User: The target is the DUF1292 domain-containing protein from Halanaerobium.

Target sequence: MSDGQFWIDEEKKQLVLSDGESESRFYIEDDLIIEGTKYLIIVDSEGDEDTAATVIKIINEGGEELIAPVEDEEEFKKVKHEYTTKG

Starting nanobody binder, numbered sequentially along the chain: QVQLVESGGGMVQPGGSLRLSCAASGFTFSMYNMSWVRRAPGKGPEWVSTISALTDSTSYADSVKGRFTISRDNAKNTLYLQMNSLKPEDTALYYCARFDIIINVRVEYHWGQGTQVTVSS

Predicted structure:
């Protein structure tokens, strides 16, 4: 494939990022669907208790799934509200 | 463009206190986890503390727990590190860092230029 790709390791519940040479792995703490968009709440799998949760989203471009940061402030507020009130 | 500017470092005696600041610009500060990382002379980077944008929770390396406090003021786009009971081992260049997920598969931090903290008698 290209210089990078991602996939889900379902057994370990991890998001895996690879550039073909090395892998970075993140535990998936939760997933959310808000208005048809899927978000993952991830933490670094090599972090101790000290890693903070991060939100990313899954988008489709040209029939290909990509991960992307949440860059819109109103979108982030919706994710934060949903995540922090669900429990 | 992302800019992070650390300040507040200096020379202090053991047992003293310092408060570091990090002024952020070029991005929506409130949406990002922010960290402090330090680099002691001749050593690689050591993670110090992180504050979560999503949950506002804080975390610390064992070496600084109980002595350092991370905080943020989203209205001022500023990250802080209150350092108390400083030890010579805390001498380092302190960096403010932003966590990024780079499109398609890379994770990077953006770093400032750092502010020097020297703890010496």
């Amino acid at each position: 494939m290209s210089d990078g790709q991602f996939w889900i390791d379902e057994e370990k519940k991890q998001l895996v990022l690879s550039d073909g040479e090395s892998e970075s792995r993140f535990y998936i703490e939760d997933d959310l669907i808000i208005e048809g968009t899927k978000y993952l709440i991830i933490v670094d799998s090599e972090g101790d208790e000290d890693t903070a949760a991060t939100v990313i989203k899954i988008i489709n471009e040209g029939g290909e799934e990509l991960i992307a940061p949440v860059e819109d402030e109103e979108e982030f507020k919706k994710v934060k509200h949903e995540y922090t009130t669900k429990g | 463009q992302v800019q992070l500017v650390e300040s507040g470092g200096g020379m202090v005696q053991p047992g003293g206190s310092l408060r570091l600041s990090c002024a952020a610009s070029g991005f929506t500060f409130s949406m990002y986890n922010m960290s402090w990382v330090r680099r002691a002379p001749g050593k690689g980077p050591e993670w110090v503390s992180t504050i979560s944008a999503l949950t506002d929770s804080t975390s610390y390396a064992d070496s600084v727990k109980g002595r350092f406090t991370i905080s943020r003021d989203n209205a001022k786009n500023t990250l802080y590190l209150q350092m108390n009971s400083l030890k010579p081992e805390d001498t380092a260049l302190y960096y403010c860092a932003r966590f990024d997920i780079i499109i398609n598969v890379r994770v990077e931090y953006h770093w400032g230029q750092g502010t020097q903290v020297t703890v010496s008698s």

Expert: All structures and outcomes here are computed predictions, not measurements, and real binding may differ.

User: If S30A+S52T goes into the binder, is the complex more or less stable?

Expert: Less stable, by prediction. Binder Ser30 in CDR1 only grazes target Glu73 and Phe76, as Ser52 in CDR2 does target Ala52 and Ala53. The mutant cannot be placed reliably, and such light contacts don't explain why. The starting design remains the incumbent.

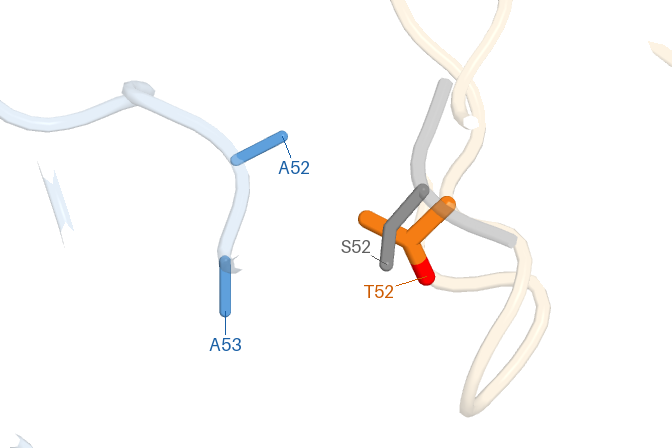
S52T near target Ala52 and Ala53, with the old side chain gray, the new one orange and target residues blue. Each close-up shows one of several predicted models, with close polar atoms joined by dashes; a bond that most other predictions lack is treated as absent in the text.

User: Does N33A+D56G raise, lower or preserve binding?

Expert: It lowers predicted binding sharply. Binder Asn33 in CDR1 rests against target Ala52 and hydrogen-bonds to target Thr54 and the Ala53 backbone. Binder Asp56 in CDR2 forms a salt bridge with target Lys80. Both polar groups vanish and no dependable complex emerges, though neither mutation can be blamed alone.

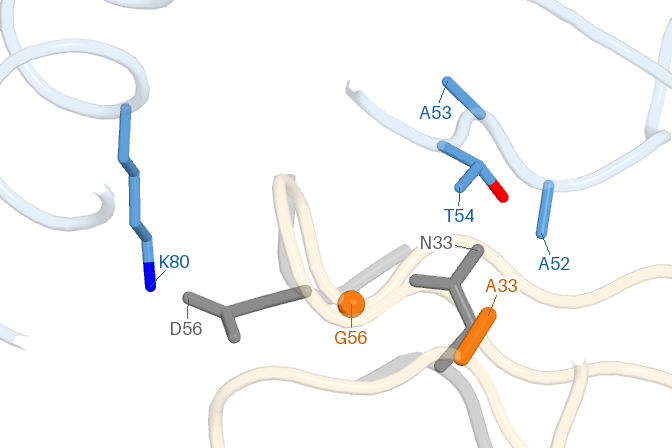
N33A+D56G with target Ala52, Ala53, Thr54 and Lys80.

User: Is M31A bad news for binding?

Expert: No, it's predicted to be good news, and this mutant becomes the incumbent. Binder Met31 in CDR1 lies across target Val70 to Glu73 and Phe76, whereas alanine touches only Phe76. The smaller residue may let the loop settle, since binder Thr28 and Tyr32 gain hydrogen bonds to target Glu71. A like-charge pairing of binder Asp62 with target Glu49 also disappears.

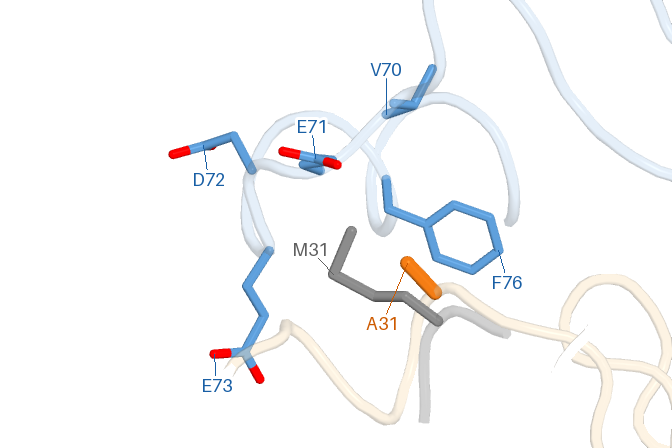
M31A with target Val70 to Glu73 and Phe76.

User: With N33M, is the complex more or less stable?

Expert: Far less stable in the model. Methionine lacks the amide with which binder Asn33 can hydrogen-bond to the target's Ala53 backbone, which may be why the mutant finds no convincing position.

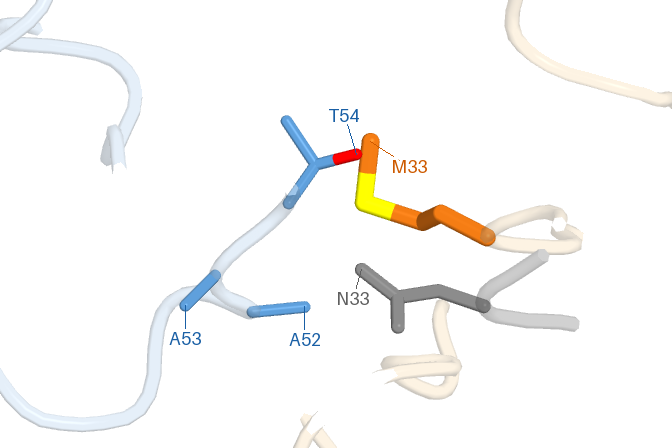
N33M with target Ala52, Ala53 and Thr54.

User: Does N33Q raise, lower or preserve binding?

Expert: It greatly lowers expected binding. Glutamine keeps the amide but adds a methylene, and the binder's placement becomes uncertain. The bond to the target's Ala53 backbone seems to need asparagine's reach as well as its polarity.

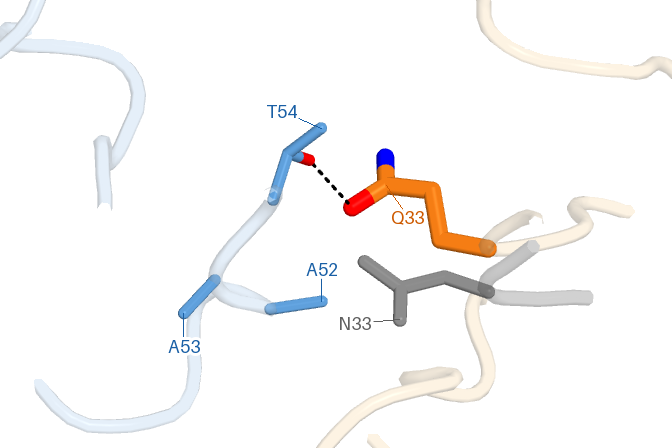
N33Q with target Ala52, Ala53 and Thr54.

User: Is T28N bad news for binding?

Expert: Yes, the prediction is bad news. In CDR1, binder Asn28 still touches target Glu73 but loses threonine's hydrogen bond to the target's Glu71 backbone, perhaps because its amide sits differently from a hydroxyl. Binder Ile101 also parts from target Phe26.

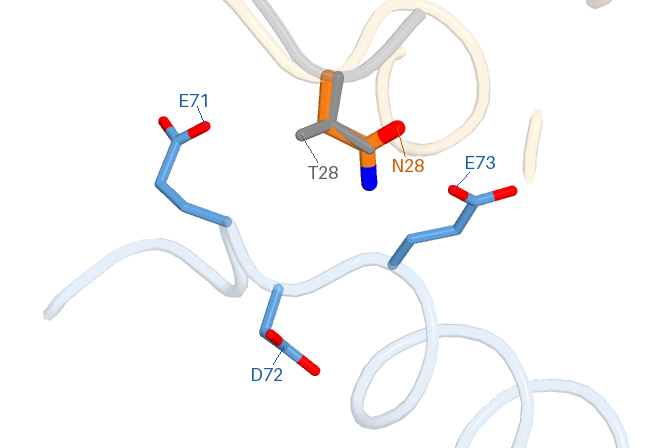
T28N with target Glu71, Asp72 and Glu73.

User: Would A31I+L54I make the complex more or less stable?

Expert: Less stable, as computed. Binder Ile31 touches target Glu71 and Glu73 besides Phe76, but both hydrogen bonds to Glu71 go. In CDR2, binder Leu54 nestles among target Ile41, Val55, Phe76, Lys80 and Tyr83; isoleucine trades Ile41, Val55 and Tyr83 for Ala53 and Val79. Bulk at 31 or altered branching at 54 may outweigh gains such as a hydrogen bond from binder Ser30 to target Glu73.

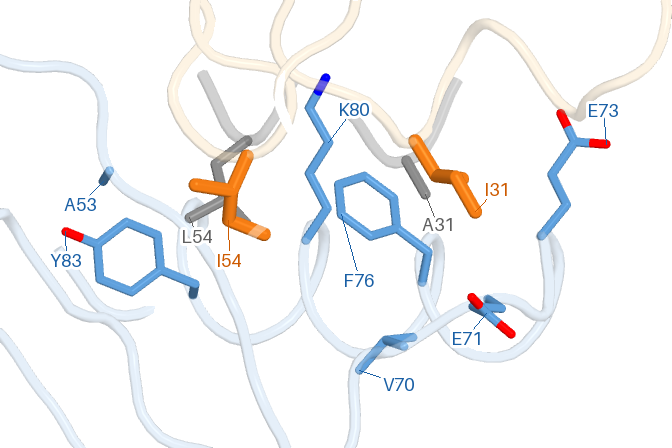
A31I+L54I with target Ala53, Glu71, Glu73, Phe76, Lys80 and Tyr83.

User: Does N33Y+N104A raise, lower or preserve binding?

Expert: It lowers modelled binding severely, leaving no trustworthy arrangement. Binder Asn104 in CDR3 merely brushes target Gly4, Leu66 and Ile67. Losing binder Asn33's hydrogen bond is the likelier cause, given the single mutants there, but this pair doesn't separate the effects.

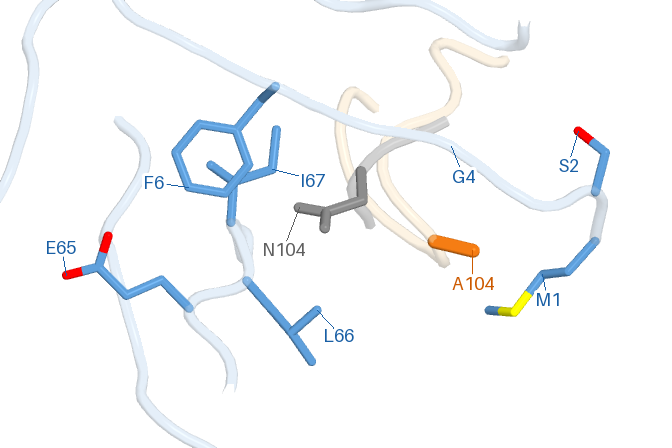
N104A with target Gly4, Phe6, Leu66 and Ile67.

User: Is S30K+I103F bad news for binding?

Expert: Yes, it's expected to be. Binder Lys30 gains a salt bridge with target Glu73, but in CDR3, Phe103 gives up isoleucine's contact with target Ala68 and finds no lasting partner. A new charge pair doesn't guarantee a net gain.

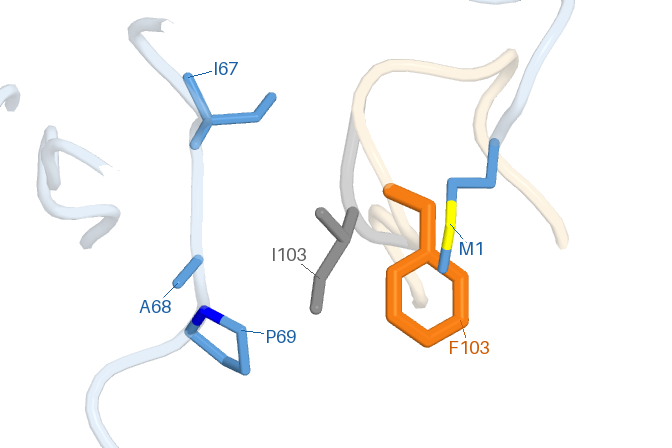
I103F with target Met1, Ile67, Ala68 and Pro69.

User: If I103R+V105A goes in, is the complex more or less stable?

Expert: More stable, by prediction, making this the new incumbent. Binder Arg103 leaves target Ala68 and only skims Ile67 and Pro69. Binder Ala105 meets target Gly4, Gln5 and Leu17, where valine meets just Gly4, and binder Asn104 gains a backbone-to-backbone hydrogen bond with Gly4. A smaller residue may let CDR3 approach more closely, though the credit belongs to the pair.

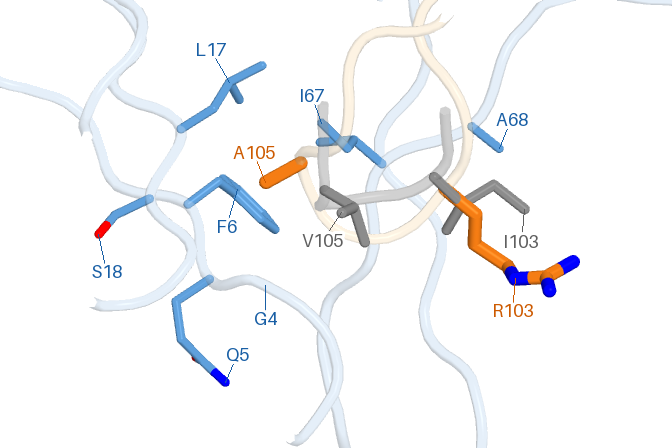
I103R+V105A with target Gly4, Gln5, Leu17, Ile67 and Ala68.

User: Does I102T raise, lower or preserve binding?

Expert: It raises predicted binding and is carried forward. Binder Ile102 in CDR3 has no consistent partner, and threonine only grazes target Ile67 and Pro69. Binder Asn33 loses a hydrogen bond to target Thr54, and binder Ala105 loses target Leu17, so the contacts don't explain the gain.

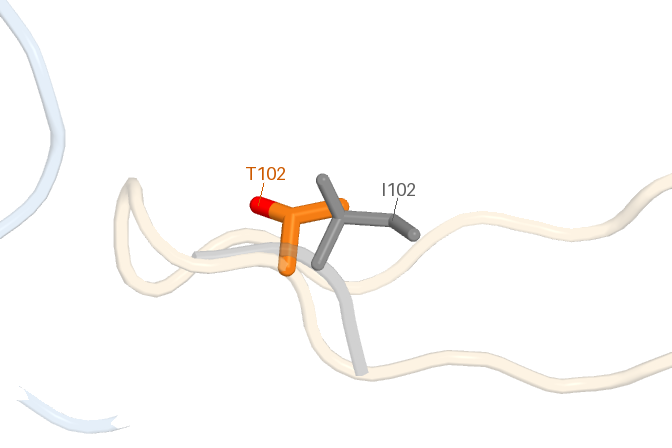
I102T, with no target residue close enough to draw.

User: Is L54D+D56Q bad news for binding?

Expert: Yes, very bad news in the model, which cannot settle on a complex. Aspartate at binder position 54 would bring a charge into the largely hydrophobic site around target Ile41, Val55, Phe76 and Tyr83. Neutral glutamine at 56 cannot keep the salt bridge to target Lys80. Either could be costly.

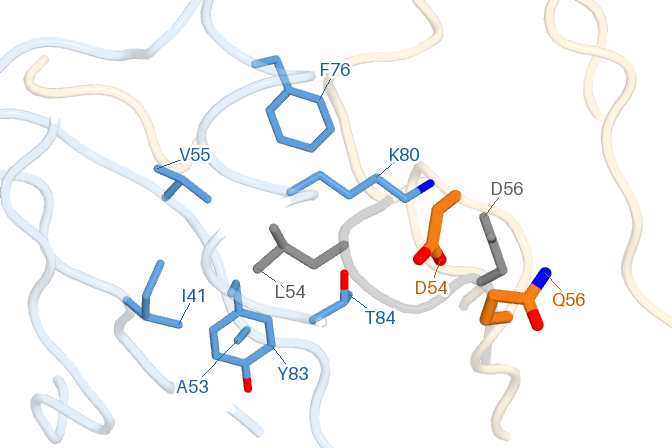
L54D+D56Q laid onto the incumbent's pose, with target Ile41, Val55, Phe76, Lys80 and Tyr83.

User: Would N33A+A105H leave the complex more or less stable?

Expert: Much less stable, as predicted, with no reliable placement. Alanine removes binder Asn33's hydrogen-bonding amide, while histidine may crowd target Gly4 and Gln5, where binder Ala105 fits. Their shares of the loss are unknown.

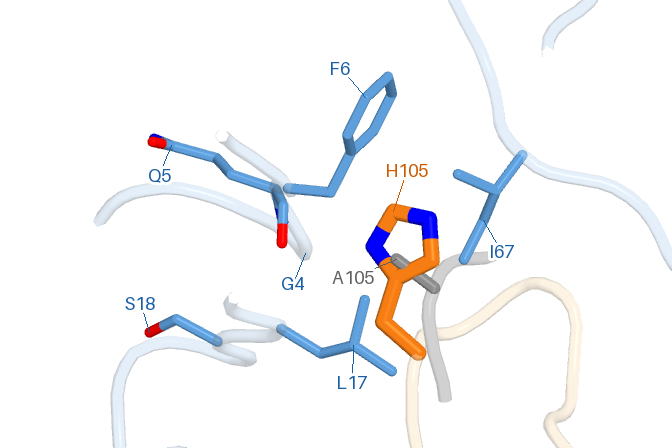
A105H with target Gly4, Gln5, Phe6 and Leu17.

User: Does V107Y raise, lower or preserve binding?

Expert: It lowers computed binding. Valine and tyrosine at this CDR3 position both lean on target Phe26, and binder Tyr32 even gains a hydrogen bond to target Glu71. The contacts leave the decline unexplained.

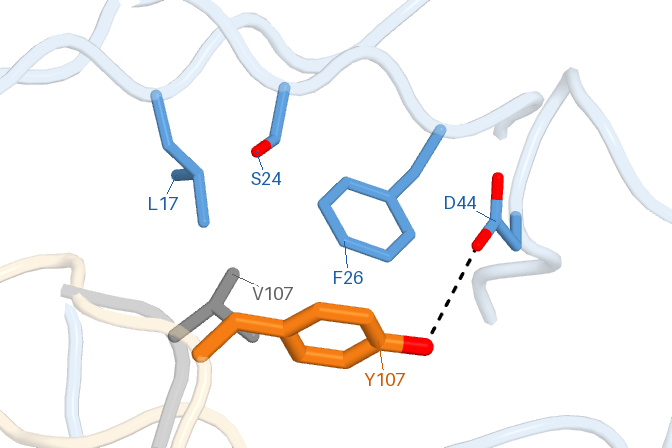
V107Y with target Leu17, Ser24, Phe26 and Asp44.

User: Is R103Y bad news for binding?

Expert: Yes, according to the prediction. In the current incumbent, binder Arg103 touches target Ala68 and forms a salt bridge with target Glu61. Tyrosine keeps Ala68 and adds target Ile59, which apparently doesn't repay the lost charge pair.

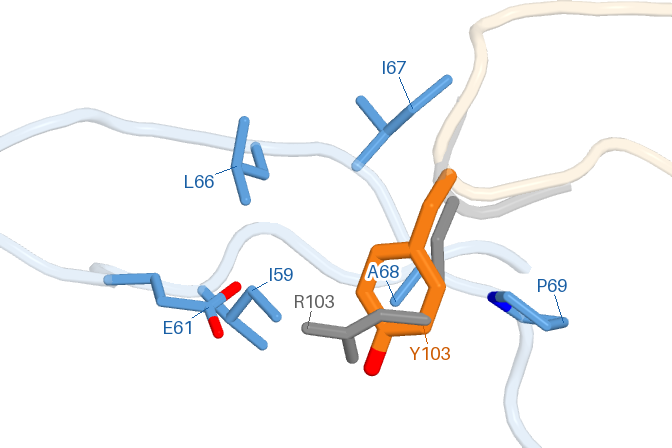
R103Y with target Ile59, Glu61 and Ala68.

User: With A31M+N33P, is the complex more or less stable?

Expert: Far less stable, as modelled. Binder Met31 again spreads over target Val70 to Glu73, and binder Thr28 loses its bond to the target's Glu71 backbone. Binder Pro33 still touches target Ala52 but cannot donate a hydrogen bond to the neighboring Ala53 backbone. Both mutations plausibly contribute.

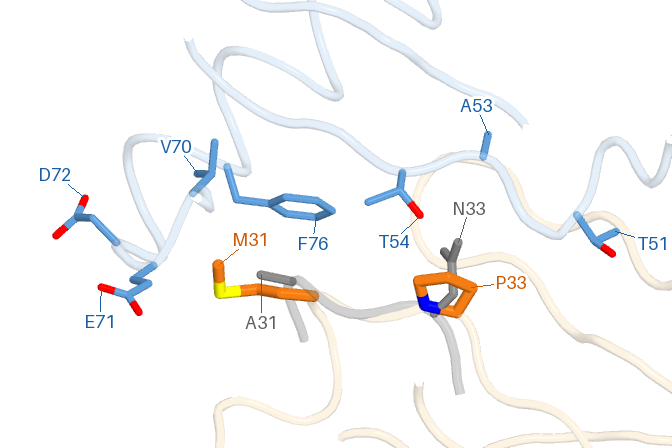
A31M+N33P with target Ala53, Thr54, Val70, Glu71 and Phe76.

User: Which design is best overall?

Expert: The incumbent carrying M31A+I102T+I103R+V105A is predicted to bind far better than the starting design, with moderate confidence in its interface.

Its sequence: QVQLVESGGGMVQPGGSLRLSCAASGFTFSAYNMSWVRRAPGKGPEWVSTISALTDSTSYADSVKGRFTISRDNAKNTLYLQMNSLKPEDTALYYCARFDITRNARVEYHWGQGTQVTVSS

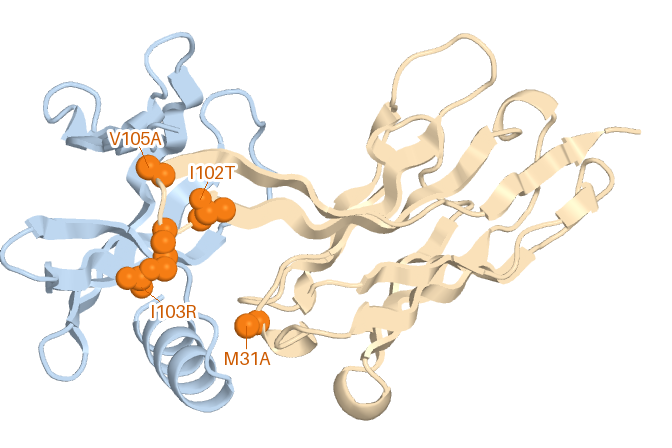
The whole final complex, with the target pale blue, the binder pale orange and side chains that differ from the start as orange spheres.

User: What does this target want from a binder?

Expert: In CDR1, the predictions most clearly favor Asn33, whose short amide reaches the target's Ala53 backbone. They also favor a small Ala31 against target Phe76, and Thr28 bonding to the target's Glu71 backbone. In CDR2, they favor hydrophobic Leu54 among target Ile41, Val55, Phe76 and Tyr83, and acidic Asp56 opposite target Lys80, though these two positions change only in double mutants.

In CDR3, the favored design sets hydrophobic Phe99, Ile101 and Val107 against target Phe26, and positive Arg103 against target Glu61. Its Asn104 backbone and small Ala105 meet target Gly4, and threonine is preferred to isoleucine at 102.

The predictions argue against replacing binder Asn33, lengthening Thr28 to asparagine, enlarging Ala31 or putting tyrosine at 103 or 107. More tentatively, they also discourage a charge at 54 and bulk at 105.